Client: The target is Immunity protein 52 domain-containing protein: MSITNPQVIDIWVIPTWEPSNIVLIISDHLEWGDKAQQGEHLQLLQDKINTYVAFIESGEIYTEIPGALGKSPLIRINGLYELPEQGEFFIDRAAEVLKEVGIRLEFVLDENETIRNM

The starting minibinder is: MKIPEFIRKMPQGTPEFRHTLKVAQQAEREGEFEIKDKPSNAEKNSPLTLAVTRLFNRMLGIPN

Backbone model:
């Protein structure tokens, strides 16, 4: 579970509104901190993204999630905190690379009730 | 009950627990879902995963 276990597949969902897609979700609860901490956090994120890519590419996804067969994969990072500039740049570039093979990548900021009340 | 019991048994009140529960609840509202929480056996040595790694290293100044 979560970004602290980069070898683990956290969650999947087949959206009701777009049932031709399979979304593989990374749960990222970590703060970004200073530059050194950002580098460590990005290393975990890159490692976990590659775990998800290999899960799709190897076909393990179809063994583990039979309903994924024939669907378009999307890797979604649900972050508790906003991406730093280098994180945004990395995700944008990685998304371009993965799109060439039909894998989408996105980061979404999960707002909690405290943020919404501000 | 689609949310696994081990999620409910996590230490309450941590950012990890709160975020994980929120993410799982959002997935449940989005559609058919499962909390896998399971290691992948796939190797990360394909040309594609290596390309993602090299991109990361180049952008952060880490040697190839």
């Amino acid at each position: 579970m979560s970004i602290t276990n980069p070898q683990v597949i956290d969650i999947w969902v087949i959206p009701t509104w777009e049932p031709s897609n399979i979304v593989l979700i990374i749960s990222d609860h970590l703060e970004w901190g200073d530059k050194a901490q950002q580098g460590e956090h990005l290393q975990l994120l890159q490692d976990k993204i590659n775990t998800y890519v290999a899960f799709i590419e190897s076909g393990e996804i179809y063994t583990e999630i039979p309903g994924a067969l024939g669907k378009s994969p999307l890797i979604r990072i649900n972050g508790l905190y906003e991406l730093p500039e280098q994180g945004e740049f990395f995700i944008d570039r990685a998304a371009e690379v993965l799109k060439e093979v039909g894998i989408r990548l996105e980061f979404v900021l999960d707002e909690n009730e405290t943020i919404r009340n501000m | 009950m689609k949310i696994p019991e081990f999620i409910r048994k996590m230490p309450q009140g941590t950012p990890e627990f709160r975020h994980t529960l929120k993410v799982a609840q959002q997935a449940e509202r989005e559609g058919e879902f499962e909390i896998k929480d399971k290691p992948s056996n796939a190797e990360k040595n394909s040309p594609l995963t290596l390309a993602v790694t090299r991109l990361f290293n180049r952008m952060l100044g880490i040697p190839n």

Consultant: Every structure and every effect on binding discussed here is a computational prediction, not a measurement.

Client: With the starting binder as the baseline, is the design with A27→L and G31→W tighter or looser?

Consultant: Far looser, by prediction. Binder A27 and G31 only graze the target around V13, and the edited design has no reliable bound structure. One or both larger side chains may lack room.

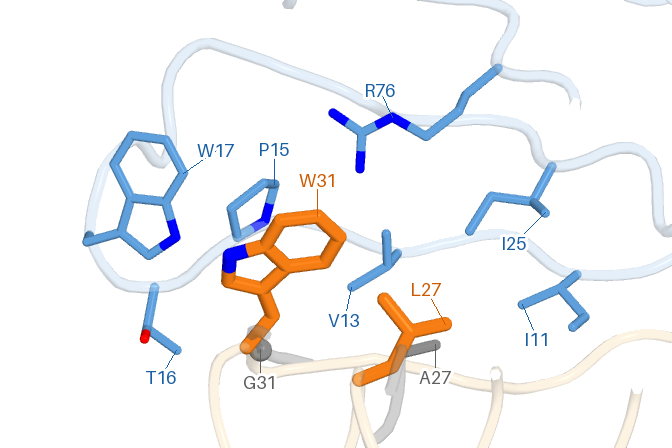
Binder edits A27→L and G31→W near target V13, P15 and I25, with old side chains gray, new ones orange and target residues blue. Throughout, dashed lines are the polar contacts of just the one model drawn; the text counts only contacts that most of the models share.

Client: How do A42→W and L55→V affect affinity?

Consultant: Predicted affinity decreases. In the binder's long loop, W42 reaches target I9, T51 and F55 but loses alanine's backbone hydrogen bond to target E60. In the third helix, the shorter V55 keeps target F90 and R93 but loses A94. Either loss could outweigh the added packing.

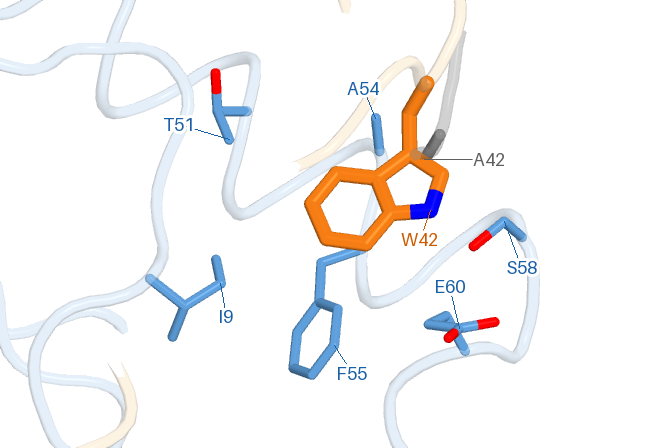
Binder edit A42→W with target I9, T51, A54, F55 and E60.

Client: Is binding impaired by I35→R and F56→D?

Consultant: Yes, severely, in the prediction. Binder I35 rests against target I11, and binder F56 against target L42, Q43, Q46 and F90. The edited design cannot be placed with confidence. Burying charge is costly, which could explain trouble at either site.

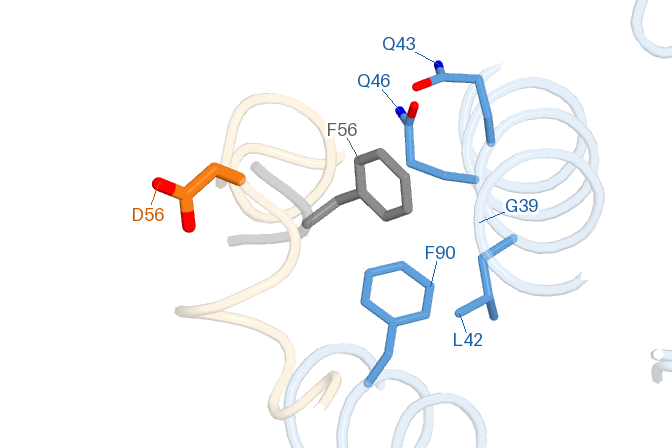
Binder edit F56→D, laid onto the baseline's pose, with target L42, Q43, Q46 and F90.

Client: Do Q26→H and G31→W improve recognition of the target?

Consultant: No, predicted recognition worsens sharply. Binder Q26 only brushes target N78 and D110, and again no dependable complex emerges. Both designs with tryptophan at binder strand position 31 fare badly, making it a suspect, though it never appears alone.

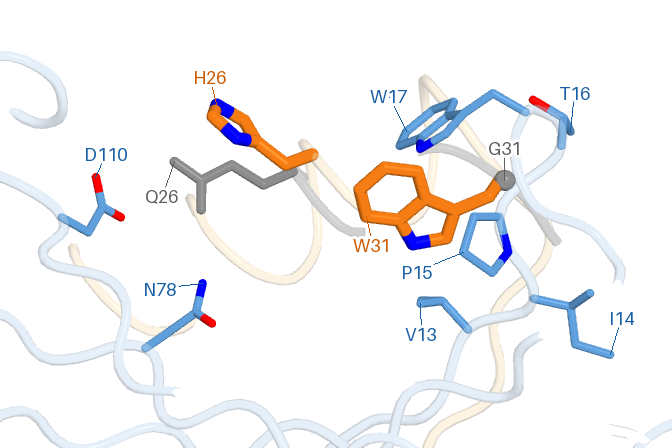
Binder edits Q26→H and G31→W with target V13, I14, T16, N78 and D110.

Client: How does the design with F33→Y and F56→Y fare against the baseline?

Consultant: It is predicted to fare better, and becomes the baseline. Binder Y33 lies against target V13 as phenylalanine does. Binder Y56 keeps target L42, Q43 and Q46, loses F90, and gains a hydrogen bond to the target's G39 backbone. Tyrosine preserves the ring while adding a hydroxyl, but neither edit can take sole credit.

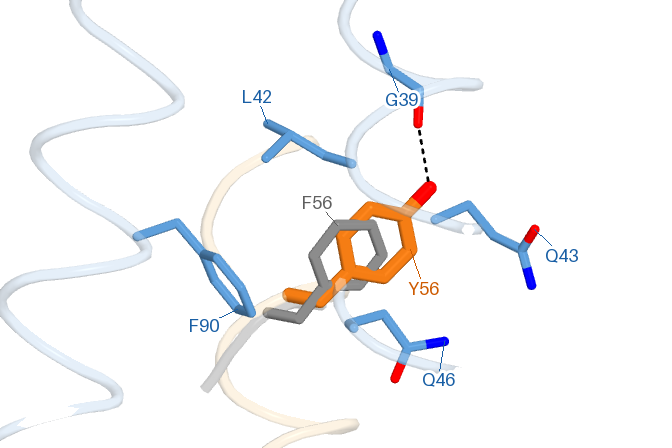
Binder edit F56→Y with target G39, L42, Q43, Q46 and F90.

Client: Does the design with I35→H and N41→R hold on more tightly?

Consultant: Seemingly not; its modelled grip loosens. Binder H35 trades isoleucine's packing against target M1 and I11 for contact with D10 and hydrogen bonds to the I9 and D10 backbone. Binder position 41 keeps its backbone bond to target E60, so lost hydrophobic packing is the likelier cause.

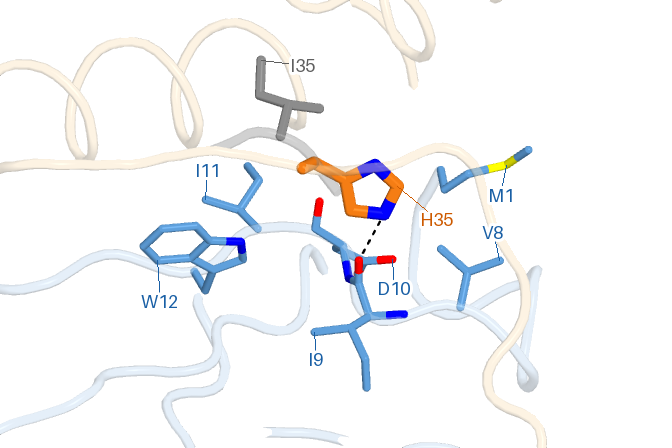
Binder edit I35→H with target M1, I9, D10 and I11.

Client: Do Q26→N and E32→L make a tighter or a looser binder?

Consultant: Neither; predicted affinity roughly matches the baseline, which stays. The shorter binder N26 loses glutamine's hydrogen bond to target N78. Binder L32, like glutamate, leans on target W12 and pairs backbones with target I14, suggesting that this strand position needs no charge.

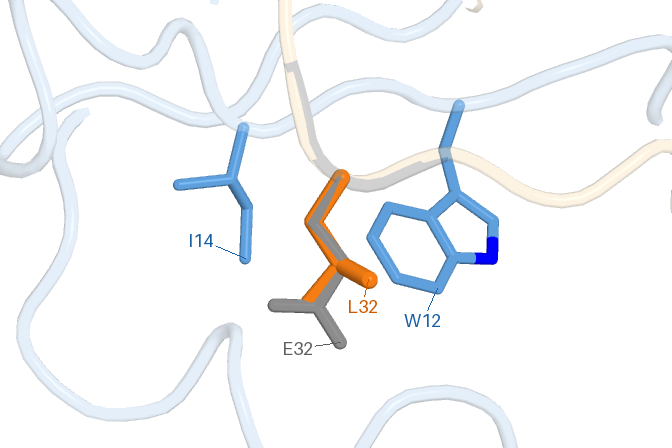
Binder edit E32→L with target W12 and I14.

Client: What is the effect of D37→N and K38→R on affinity?

Consultant: No discernible effect is predicted, so neither is kept. Binder N37, similar in shape to aspartate, preserves the contacts with target M1, I9 and D10. Binder R38 keeps its backbone pairing with target I9 but loses the packing and salt bridge with target E64, apparently at little cost.

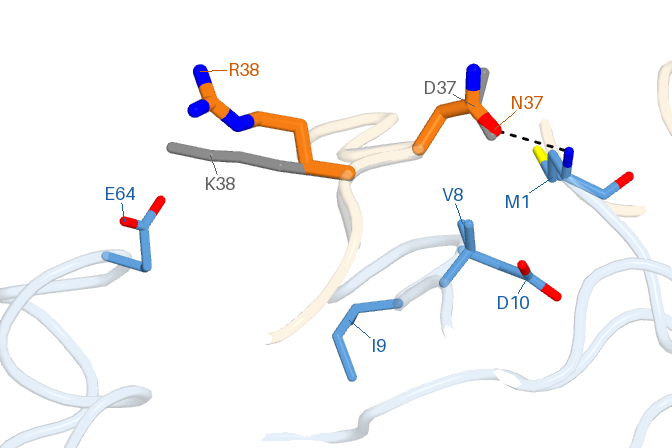
Binder edits D37→N and K38→R with target M1, I9, D10 and E64.

Client: Do N41→K and Y56→F impair binding?

Consultant: No, computed binding is preserved, and the baseline stands. Binder position 41 still bonds to target E60 through its backbone. Binder F56 gives up the hydrogen bond to target G39 and regains F90. Either ring seems acceptable, which cautions against attributing the earlier gain to that bond.

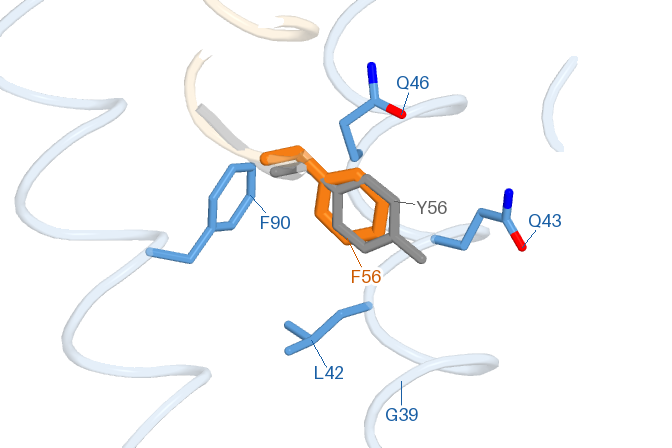
Binder edit Y56→F with target G39, L42, Q43, Q46 and F90.

Client: Do V23→M and K38→R confer improved recognition?

Consultant: No, recognition is expected to worsen. In the binder's second helix, M23 adds target I25 and S27 to valine's contacts with I11 and N78, while nearby binder H19 loses its bond to the target's D28 backbone. Binder R38 retains only the salt bridge to target E64. Since K38→R is tolerated alongside D37→N, crowding by methionine is a plausible explanation.

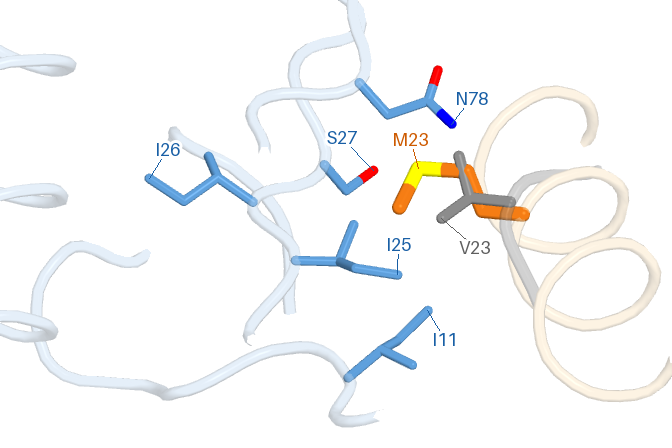
Binder edit V23→M with target I11, I25, S27 and N78.

Client: Briefly, how does the design with A24→S and E32→G compare with the baseline?

Consultant: It fares far worse in the prediction. Binder position 24 hardly meets target I11 either way. Binder G32 still pairs with target I14 but has no side chain to cover W12, and binder K36 loses its backbone pairing with target D10. Glycine may both remove packing and make the strand too flexible.

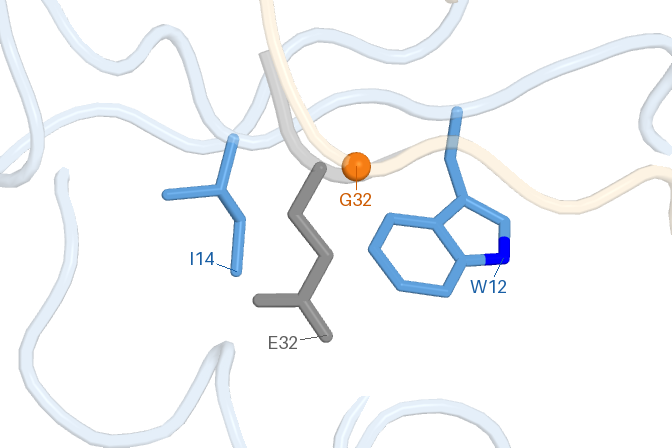
Binder edit E32→G with target W12 and I14.

Client: With V23→L and D37→F, does the binder hold the target more tightly?

Consultant: Seemingly not; its predicted grip loosens greatly. Binder L23 exchanges target I11 for S27. Binder F37 reaches target F55 and E64, abandoning aspartate's bonds to target M1 and D10. Binder H19 and Q26 also lose hydrogen bonds, so the added bulk may disturb the wider fit.

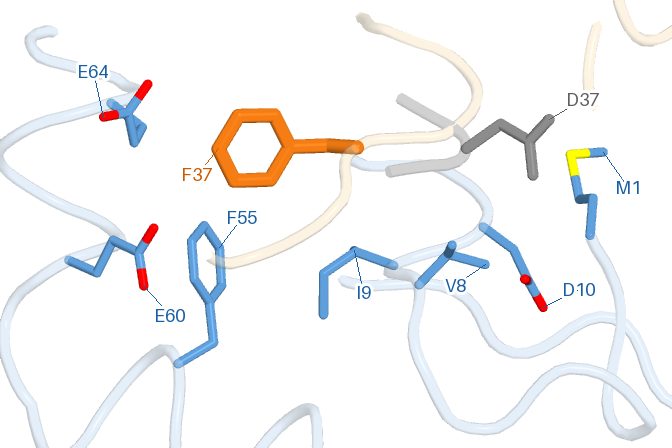
Binder edit D37→F with target M1, I9, D10, F55 and E64.

Client: Is the design with K38→R and K44→R tighter or looser than the baseline?

Consultant: Looser, as modelled. Binder K44, in the long loop, forms a salt bridge with target D47 and hydrogen bonds with Q7 and T51. Arginine keeps T51 and bonds to the D47 backbone, but loses the bridge and Q7. Binder R38 loses packing against target E64. Lysine's compact charged tip may suit the polar site around position 44 better.

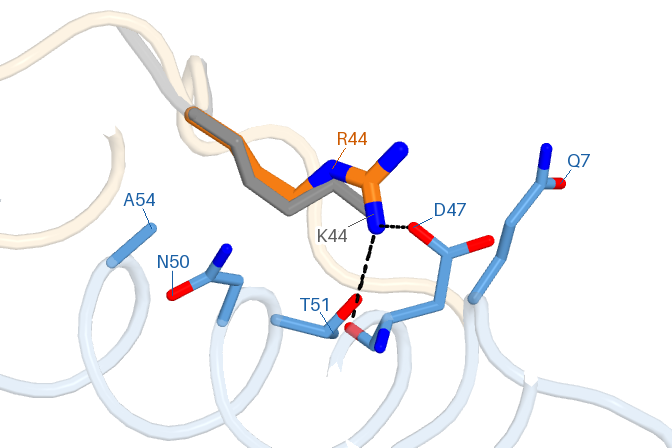
Binder edit K44→R with target Q7, D47, N50 and T51.

Client: Evaluate the effect of Q26→F and K44→F on affinity.

Consultant: Computed affinity falls steeply. Binder F26 swaps the hydrogen bond to target N78 for contact with target N112. Binder F44 sits against target N50, T51 and A54 but makes none of lysine's polar bonds. Both replacements of K44 thus point to that network, although each comes with another edit.

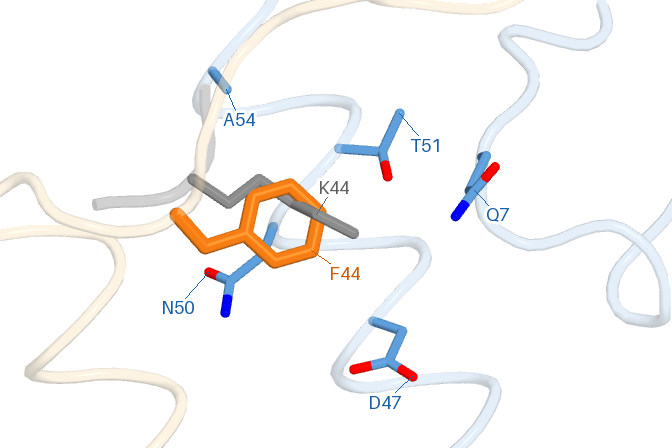
Binder edit K44→F with target Q7, D47, N50, T51 and A54.

Client: Is binding impaired by E30→M and S40→V?

Consultant: No, it is predicted to be preserved, and the baseline is unchanged. Binder M30 loses the salt bridge to target R76 but still covers V13, P15 and W17. Binder V40 loses serine's hydrogen bond to target E60 and gains packing against T51 and F55. Nonpolar contact may offset the polar losses.

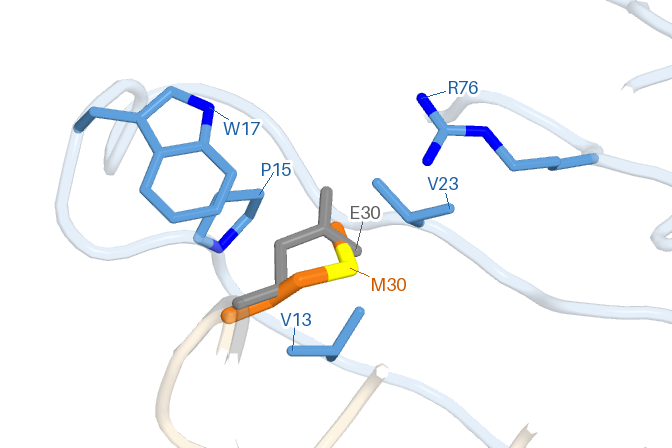
Binder edit E30→M with target V13, P15, W17 and R76.

Client: Do E32→T and L60→F improve recognition?

Consultant: Yes, predicted recognition improves, and both edits are kept. Binder T32 retains the contacts with target W12 and I14, and threonine generally suits strands. In the third helix, binder L60 meets only target G39, whereas F60 also reaches L42 and Q86. A steadier strand, broader packing or both could be responsible.

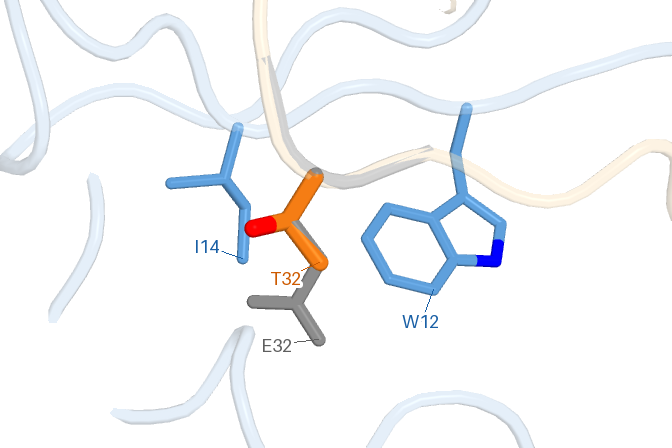
Binder edit E32→T with target W12 and I14.

Client: Which design is best overall?

Consultant: The one carrying E32→T, F33→Y, F56→Y and L60→F. It has a confidently modelled interface and is predicted to bind far better than the start: MKIPEFIRKMPQGTPEFRHTLKVAQQAEREGTYEIKDKPSNAEKNSPLTLAVTRLYNRMFGIPN

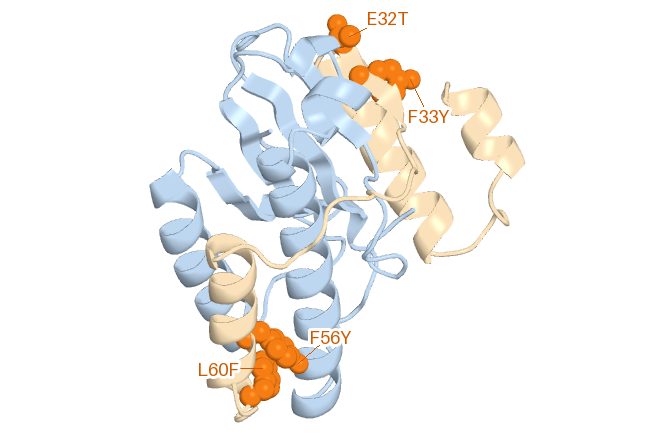
The whole final complex, with the target pale blue, the binder pale orange and side chains that differ from the start as orange spheres.

Client: What does this target want from a binder?

Consultant: The predictions favor a strand and loop, binder positions 32 to 40, that pair backbones with the target between Q7 and I14. Because the edits come in pairs, individual preferences are inferences. Binder position 32 appears to need a side chain against target W12, whether threonine, leucine or glutamate. Position 33 carries a ring against target V13, 35 favors hydrophobic isoleucine, and 37 takes aspartate or asparagine.

Elsewhere on the binder, they favor compact valine at 23, small residues at 27 and 31, and lysine at 44 to link target Q7, D47 and T51. The third helix presents a hydrophobic face through L48, L55 and M59, with aromatic rings at 56 and 60 near target G39 and L42.

They disfavor glycine at binder position 32, extra bulk at 23, 27, 31, 37 or 42, charge at 35 or 56, and replacing K44. Added packing often fails to repay lost backbone hydrogen bonds.